# Fitting a minibinder to a mycobacterial heavy-metal-associated domain

The surface this binder covers is a pair of helices, with their neighboring loops, on a heavy-metal-associated domain-containing protein from Mycobacterium sp. All structures and binding changes here are a computer model's predictions, and none is measured.

Target sequence: MTTHAFSVPDISCNVCKNAIDGVLRALPGVRVATVDVETATVCVDFEGITIAADELAAAIEQQGYRVEAVRDDAGW

Starting binder, 79 residues: SRAMKKLIKRIAIENLQRNIRNAEEWVEENERRLAASGSESEEEKETRREVRAAKAAIRKLKRMLAKLIRELAEMEAAD

Structure prediction before any mutation:
């Protein structure tokens, strides 16, 4: 089980939250997705052998939201 | 993997389609409510602003959707 936090500065409302939450929860290997509008942070618990952190970031970007630096699970 | 990239893009397309459909339904419902009201309260003025913003967002999401559909078709043709 792996945890990464993504900085997604374009998150500004619950509509943004629902779009990101919906795409992440549909991906194989994603166990938990948490979107925090106040901090513009998306935290994902996932099976790293099934899906990679850069693939998670790509899914977020394909919803129209830019992803800044991907942090490892040690310091989110 | 290439298979995973295609899967992610299909999931992204389906999610955009759902979000666009939901946003369009919200706009239609609120336009009906505004047309039936006949008042110019502050709440109704805010709703009109939200409807305009939602329409702009829908146009942006439709452009993203078209881009993803094109990209997936190109990936499948290259196989």
């Amino acid at each position: 089980m792996t945890t990464h936090a993504f900085s997604v500065p374009d998150i500004s409302c619950n509509v943004c939250k629902n779009a990101i939450d919906g795409v992440l929860r549909a991906l194989p290997g994603v166990r938990v997705a948490t979107v925090d509008v106040e901090t513009a942070t998306v935290c994902v618990d996932f099976e790293g052998i099934t899906i990679a952190a850069d693939e998670l970031a790509a899914a977020i970007e394909q919803q129209g939201y830019r992803v800044e630096a991907v942090r490892d699970d040690a310091g989110w | 993997s290439r298979a995973m990239k295609k899967l992610i893009k299909r999931i992204a397309i389906e999610n955009l389609q759902r979000n666009i459909r939901n946003a369009e339904e919200w706009v239609e419902e609120n336009e009906r409510r505004l047309a039936a009201s006949g008042s110019e309260s502050e709440e109704e003025k805010e709703t009109r602003r939200e409807v305009r913003a939602a329409k702009a967002a829908i146009r942006k999401l439709k452009r993203m959707l078209a881009k993803l559909i094109r990209e997936l078709a190109e990936m499948e043709a290259a196989d």

At the outset, the binder's first helix makes most of the contacts. Met4, Leu7, Ile8 and Ile11 cover a patch formed by the target's Ala26, Leu27, Pro28, Glu55 and Ala59, while binder residues 12, 15, 16 and 19 run past the target's Gln62, Gln63, Val23 and Ala19. From the binder's second helix, Met64 and Leu68 rest against the target's Gln62. Each design is built on the best one so far, the incumbent, and compared with it.

## Along the binder's first helix

If the binder takes glycine in place of Ala23, its complex with the target is predicted to form more readily. Neither residue keeps a steady contact with the target, so the effect looks indirect. The binder's Ala57 now reaches the target's Val15 and its Lys60 meets the target's Gly64 and Tyr65, while its Met4 leaves the target's Glu55. Glycine usually costs helix stability, but removing a methyl group may let the second helix settle closer. This design becomes the incumbent.

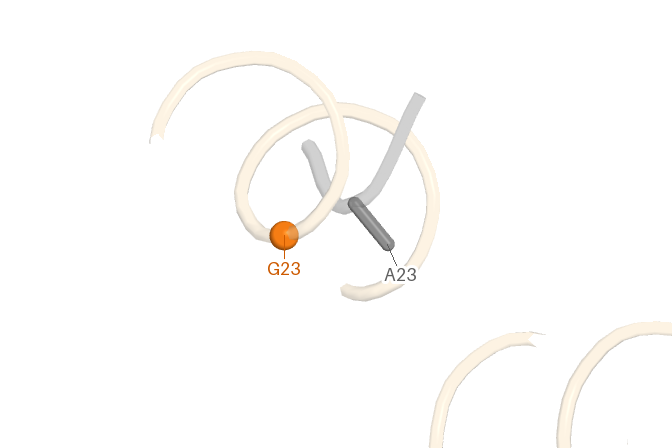
Glycine in place of binder Ala23, with no target residue near enough to draw; close-ups show old side chains in gray, new ones in orange and target residues in blue. The close-ups each come from a single predicted structure, whose polar contacts are dashed; some don't hold up in repeat predictions, and the text doesn't count them.

For the binder carrying leucine in place of Lys9, predicted association is disfavored relative to the incumbent. Both side chains only graze the target's Gln62, so leucine gives up a charge without finding a pocket. Elsewhere, binder residues 15, 19 and 57 lose contact with the target's Gly22, Ala19 and Val15, respectively, for no obvious local reason. Lys9 stays.

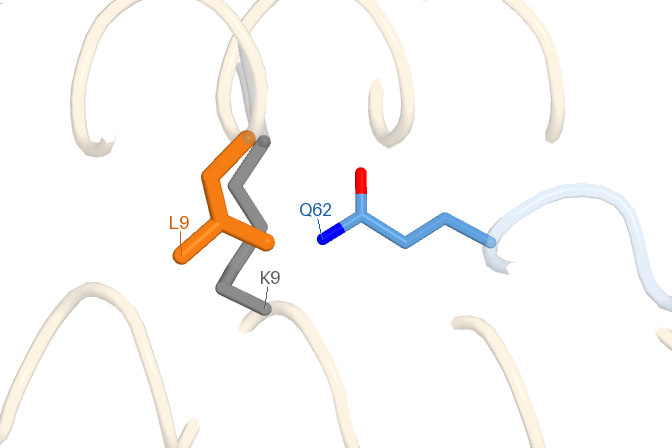
Leucine in place of binder Lys9, with the target's Gln62.

If threonine is introduced in place of Ala12, the predicted verdict is severe impairment. Alanine sits against the target's Gln62 and makes a backbone hydrogen bond to Gln63. Threonine touches the target's Val23 and Gln62 but loses that bond. The binder's Asn15 also stops packing against the target's Gln63, although its Met64 starts to. A side chain that branches right beside the backbone is probably too bulky here, and alanine is kept.

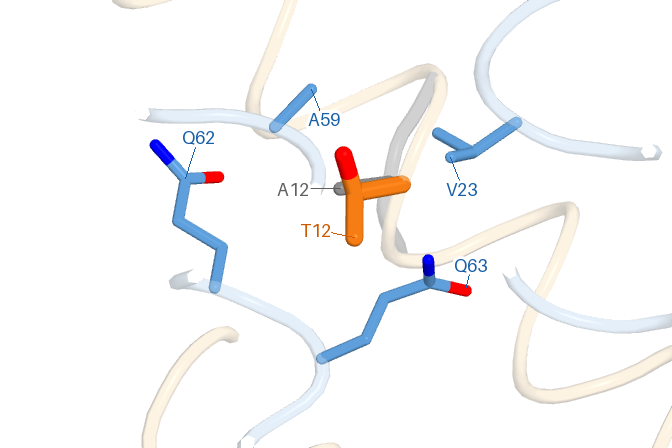
Threonine in place of binder Ala12, with the target's Val23, Ala59, Gln62 and Gln63.

With threonine in place of Asn15, modelled binding deteriorates. The asparagine hydrogen bonds to the target's Gln63 and to the backbone of its Ala19 and Val23, tying the two target helices to one binder residue. Threonine still touches Val23 and Gln63 but makes none of these bonds, and binder residues 19, 57 and 60 shed contacts too. Its hydroxyl apparently cannot stand in for the longer amide, so Asn15 remains.

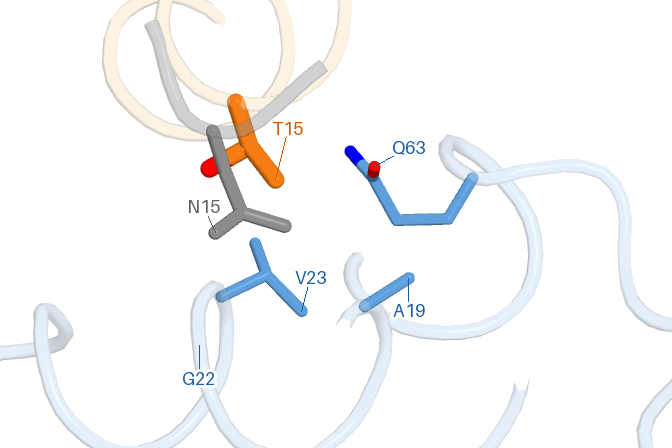
Threonine in place of binder Asn15, with the target's Ala19, Gly22, Val23 and Gln63.

Give the binder methionine in place of Leu16, and the complex is expected to form less readily. Either residue lies against the target's Gln63, but with methionine the binder's Ala57, Lys60 and Met64 lose their respective contacts with the target's Val15, Tyr65 and Gln62. The less flexible leucine may be better at holding the second helix in position. The incumbent stands.

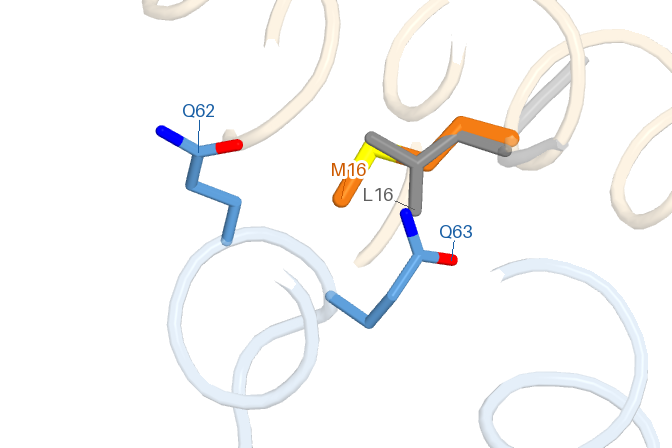
Methionine in place of binder Leu16, with the target's Gln62 and Gln63.

For a design combining leucine in place of Ala12, histidine in place of Arg18 and leucine in place of Asn19, computed association is strongly disfavored. No reliable bound arrangement emerges, so there are no new contacts to inspect. In the incumbent, Ala12 sits at the target's Gln62 and Gln63, Asn19 touches the target's Ala19, and Arg18 has no steady partner. Crowding at position 12 would agree with the threonine result, but the three effects cannot be separated. None is carried forward.

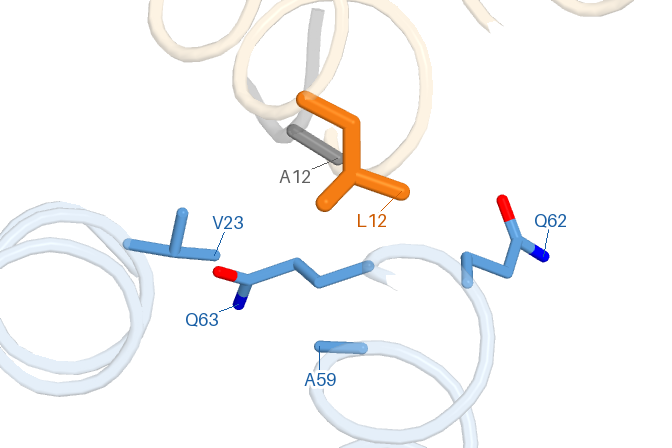
Leucine in place of binder Ala12, with the target's Val23, Ala59, Gln62 and Gln63.

## Near the target's Val15 to Gly22 stretch

If isoleucine goes in place of the binder's Leu61, the predicted verdict is essentially no change. Leucine only skims the target's Val15, Ala19, Gln63 and Tyr65, and isoleucine keeps no steady contact. The binder's Ala57 and Lys60 also let go of the target's Val15, Gly64 and Tyr65, a reminder that lost contacts do not always bring a predicted penalty. The incumbent keeps its leucine.

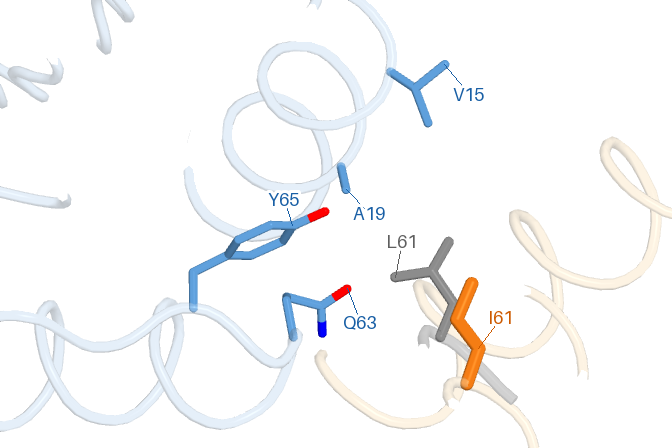
Isoleucine in place of binder Leu61, with the target's Val15, Ala19, Gln63 and Tyr65.

With leucine in place of Arg18, modelled binding stays about the same. Neither side chain engages the target steadily, which probably explains why trading a charge for a hydrocarbon matters so little. The substitution is not adopted.

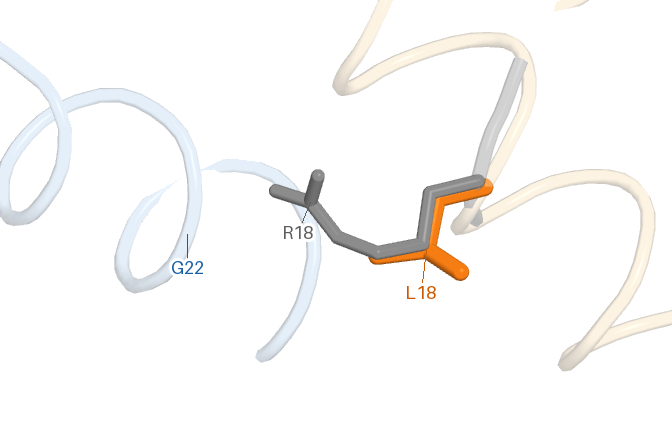
Leucine in place of binder Arg18, with the target's Gly22.

If the binder receives glutamine in place of Asn19, the complex is predicted to form much more readily. Asparagine merely touches the target's Ala19. Glutamine keeps that contact, adds one with the target's Asn18, and hydrogen bonds to the backbone of Asn18. The amide is the same, so the likely advantage is the extra methylene that brings it within reach of a partner. Gln19 joins Gly23 in the new incumbent.

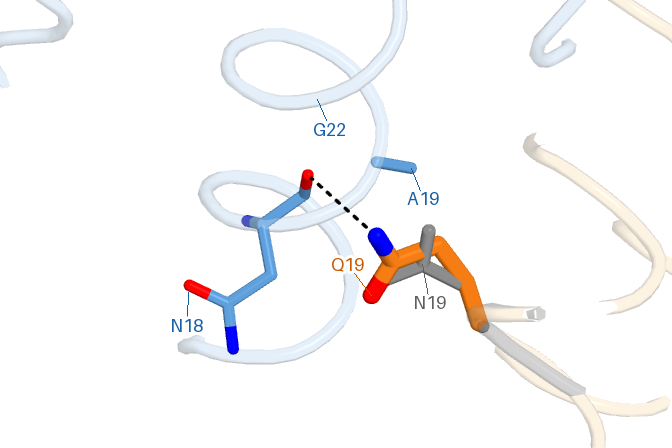
Glutamine in place of binder Asn19, with the target's Asn18, Ala19 and Gly22.

For the binder carrying aspartate in place of Gln19, glutamate in place of Leu61 and glycine in place of Leu68, predicted association is heavily disfavored. Aspartate is shorter and ordinarily cannot donate a hydrogen bond; it touches the target's Ala19 but loses Asn18. Glutamate only brushes that same alanine, and glycine gives up the contact with the target's Gln62. The binder's Ala57 and Lys60 also lose the target's Val15 and Tyr65. Lost bonding, lost packing and two new charges could all contribute, and the whole set is dropped.

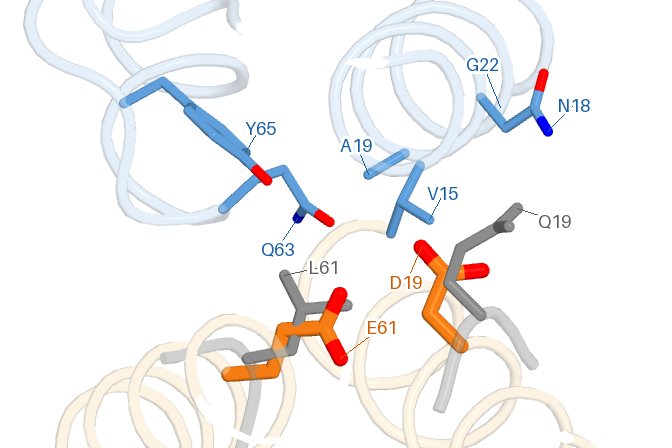
Aspartate in place of binder Gln19 and glutamate in place of Leu61, with the target's Val15, Asn18, Ala19, Gly22, Gln63 and Tyr65.

## Around the target's Gln62 and Gln63

If phenylalanine is put in place of Leu68, the predicted verdict is major impairment. Leucine lies against the target's Gln62, whereas with phenylalanine the model finds no trustworthy placement for the binder. The rigid ring may not fit the space leucine occupies, though no contacts are available to confirm this. Leu68 is retained.

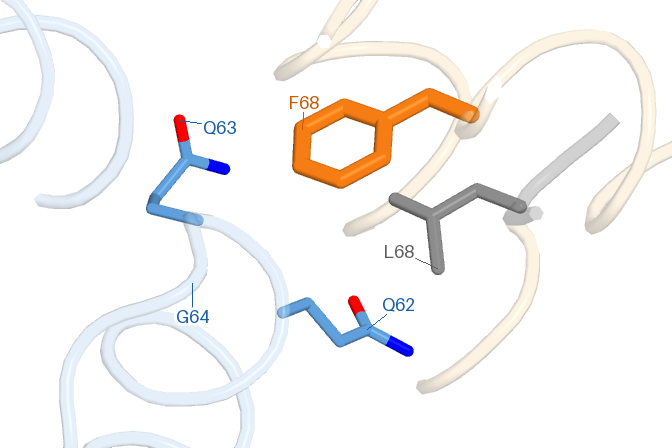
Phenylalanine in place of binder Leu68, with the target's Gln62, Gln63 and Gly64.

With leucine in place of Ile8, serine in place of Ala12 and histidine in place of Leu61, computed binding improves. Leu8 keeps the target's Glu55 but gives up Leu27 and Ala59. Ser12 hydrogen bonds to both target glutamines, Gln62 and Gln63, offering a hydroxyl without threonine's extra methyl. His61 turns a glancing approach into packing against the target's Val15 and Tyr65, plus a hydrogen bond to Tyr65.

Meanwhile, the binder's Met4 shifts from the target's Pro28 to Glu55, and its Ala53 and Met64 pick up the target's Cys13 and Gln63, respectively. The new hydrogen bonds are a plausible source of the gain, but no substitution can be credited individually. All three enter the incumbent.

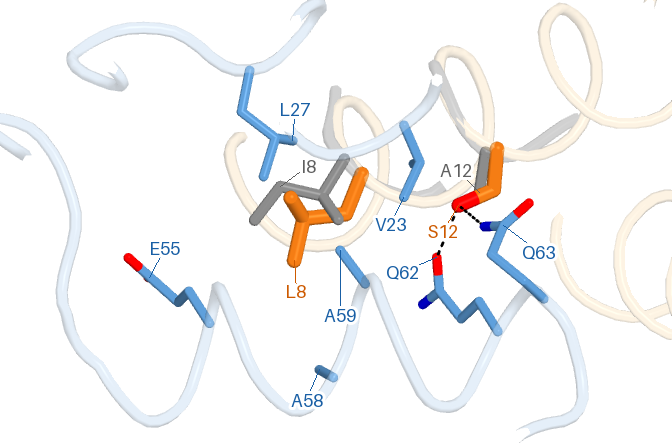
Leucine in place of binder Ile8 and serine in place of Ala12, with the target's Val23, Leu27, Glu55, Ala58, Ala59, Gln62 and Gln63.

If the binder takes valine in place of Leu8, threonine in place of Asn15 and isoleucine in place of Ala53, the complex is expected to form less readily. Valine trades the target's Glu55 for Leu27 and Ala59, and isoleucine touches the target's Cys13 just as alanine does. Threonine again packs without making asparagine's hydrogen bonds. The binder's Gln19 loses its bond to the target's Asn18, its His61 leaves the target's Val15, and its Ser12 now bonds to the target's Gln63 through backbone instead. Threonine is a suspect, given its earlier showing alone, but the others may contribute. The incumbent is unchanged.

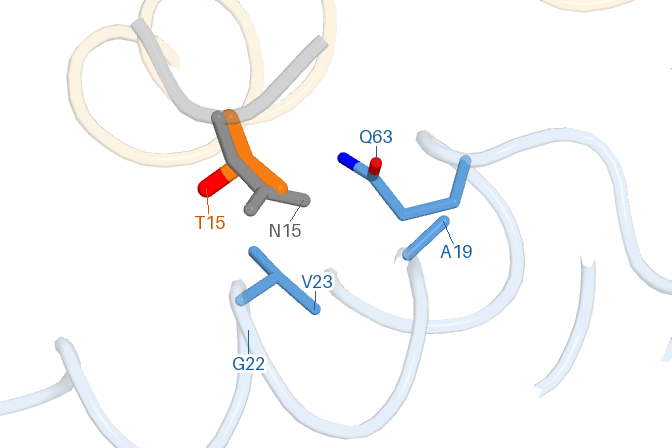
Threonine in place of binder Asn15, with the target's Ala19, Gly22, Val23 and Gln63.

For the binder with tyrosine in place of Asn15, modelled association is sharply disfavored. The ring lies over the target's Gly22, Val23 and Ala26, abandoning the hydrogen bonds to Ala19 and Gln63. The binder's Gln19 and Ser12 suffer the same changes as in the previous design, and a new backbone bond from its Leu8 to the target's Gln62 evidently does not compensate. Both smaller and larger replacements suggest that this site depends on a well-placed amide, so Asn15 stays.

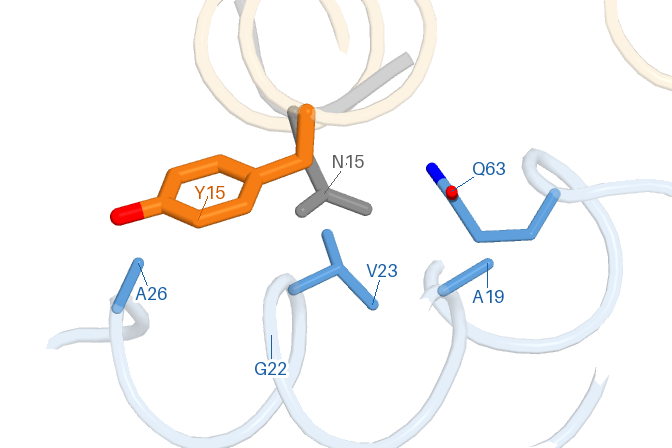
Tyrosine in place of binder Asn15, with the target's Ala19, Gly22, Val23, Ala26 and Gln63.

## The target's loops at the rim

If methionine is introduced in place of Leu7, the predicted verdict is no real change. Both rest on the target's Pro28, an edge contact that seems content with either hydrophobic side chain. The incumbent keeps Leu7.

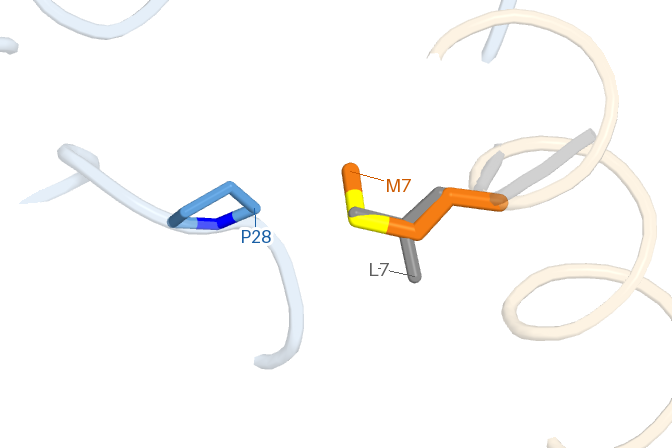
Methionine in place of binder Leu7, with the target's Pro28.

With methionine in place of Lys60, computed binding holds about level. Lysine packs against the target's Gly64 and Tyr65 and hydrogen bonds to the Gly64 backbone. Methionine preserves the packing without the bond, suggesting that the long side chain matters more than its charged tip. Lys60 stays.

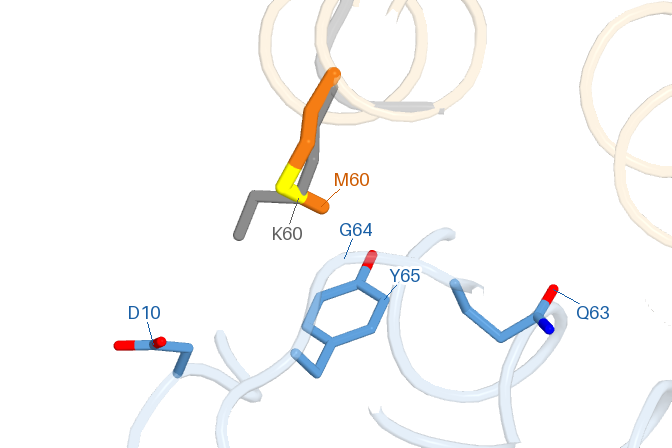
Methionine in place of binder Lys60, with the target's Asp10, Gln63, Gly64 and Tyr65.

## The interface as a whole

The best design overall carries Leu8, Ser12, Gln19, Gly23 and His61. It is predicted to bind far better than the starting binder, and its interface is modelled with confidence.

Its sequence: SRAMKKLLKRISIENLQRQIRNGEEWVEENERRLAASGSESEEEKETRREVRAAKAAIRKHKRMLAKLIRELAEMEAAD

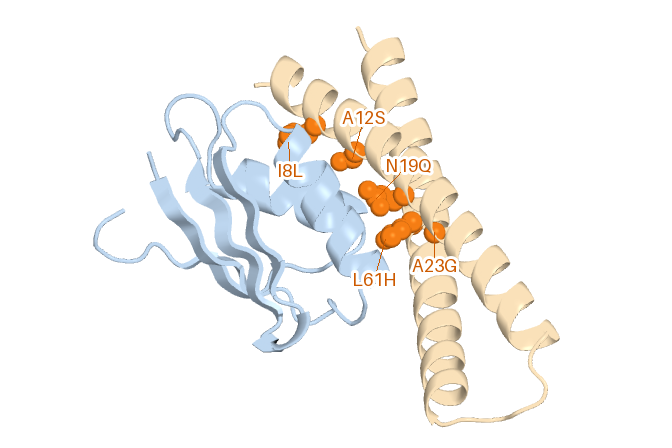
The final complex, with the target in pale blue, the binder in pale orange and side chains that differ from the start as orange spheres.

The predictions favor a precise polar line along the binder's first helix. Position 15 wants asparagine, bridging the target's Ala19 backbone and Gln63. Position 19 wants glutamine's reach to the target's Asn18 backbone. Position 12 suits a small residue, alanine or serine, beside the target's Gln62 and Gln63, and glycine at 23 appears to help indirectly.

Around that line, the model favors leucine at binder positions 16 and 68, against the target's glutamines. Histidine at 61 offers both packing and a hydrogen bond at the target's Tyr65, although its predicted benefit is seen only together with Leu8 and Ser12. Binder positions 7, 18 and 60 tolerate the hydrophobic replacements tried, with no predicted gain. The predictions argue against branching or bulk at 12, threonine or tyrosine at 15, leucine at 9, methionine at 16 and phenylalanine at 68.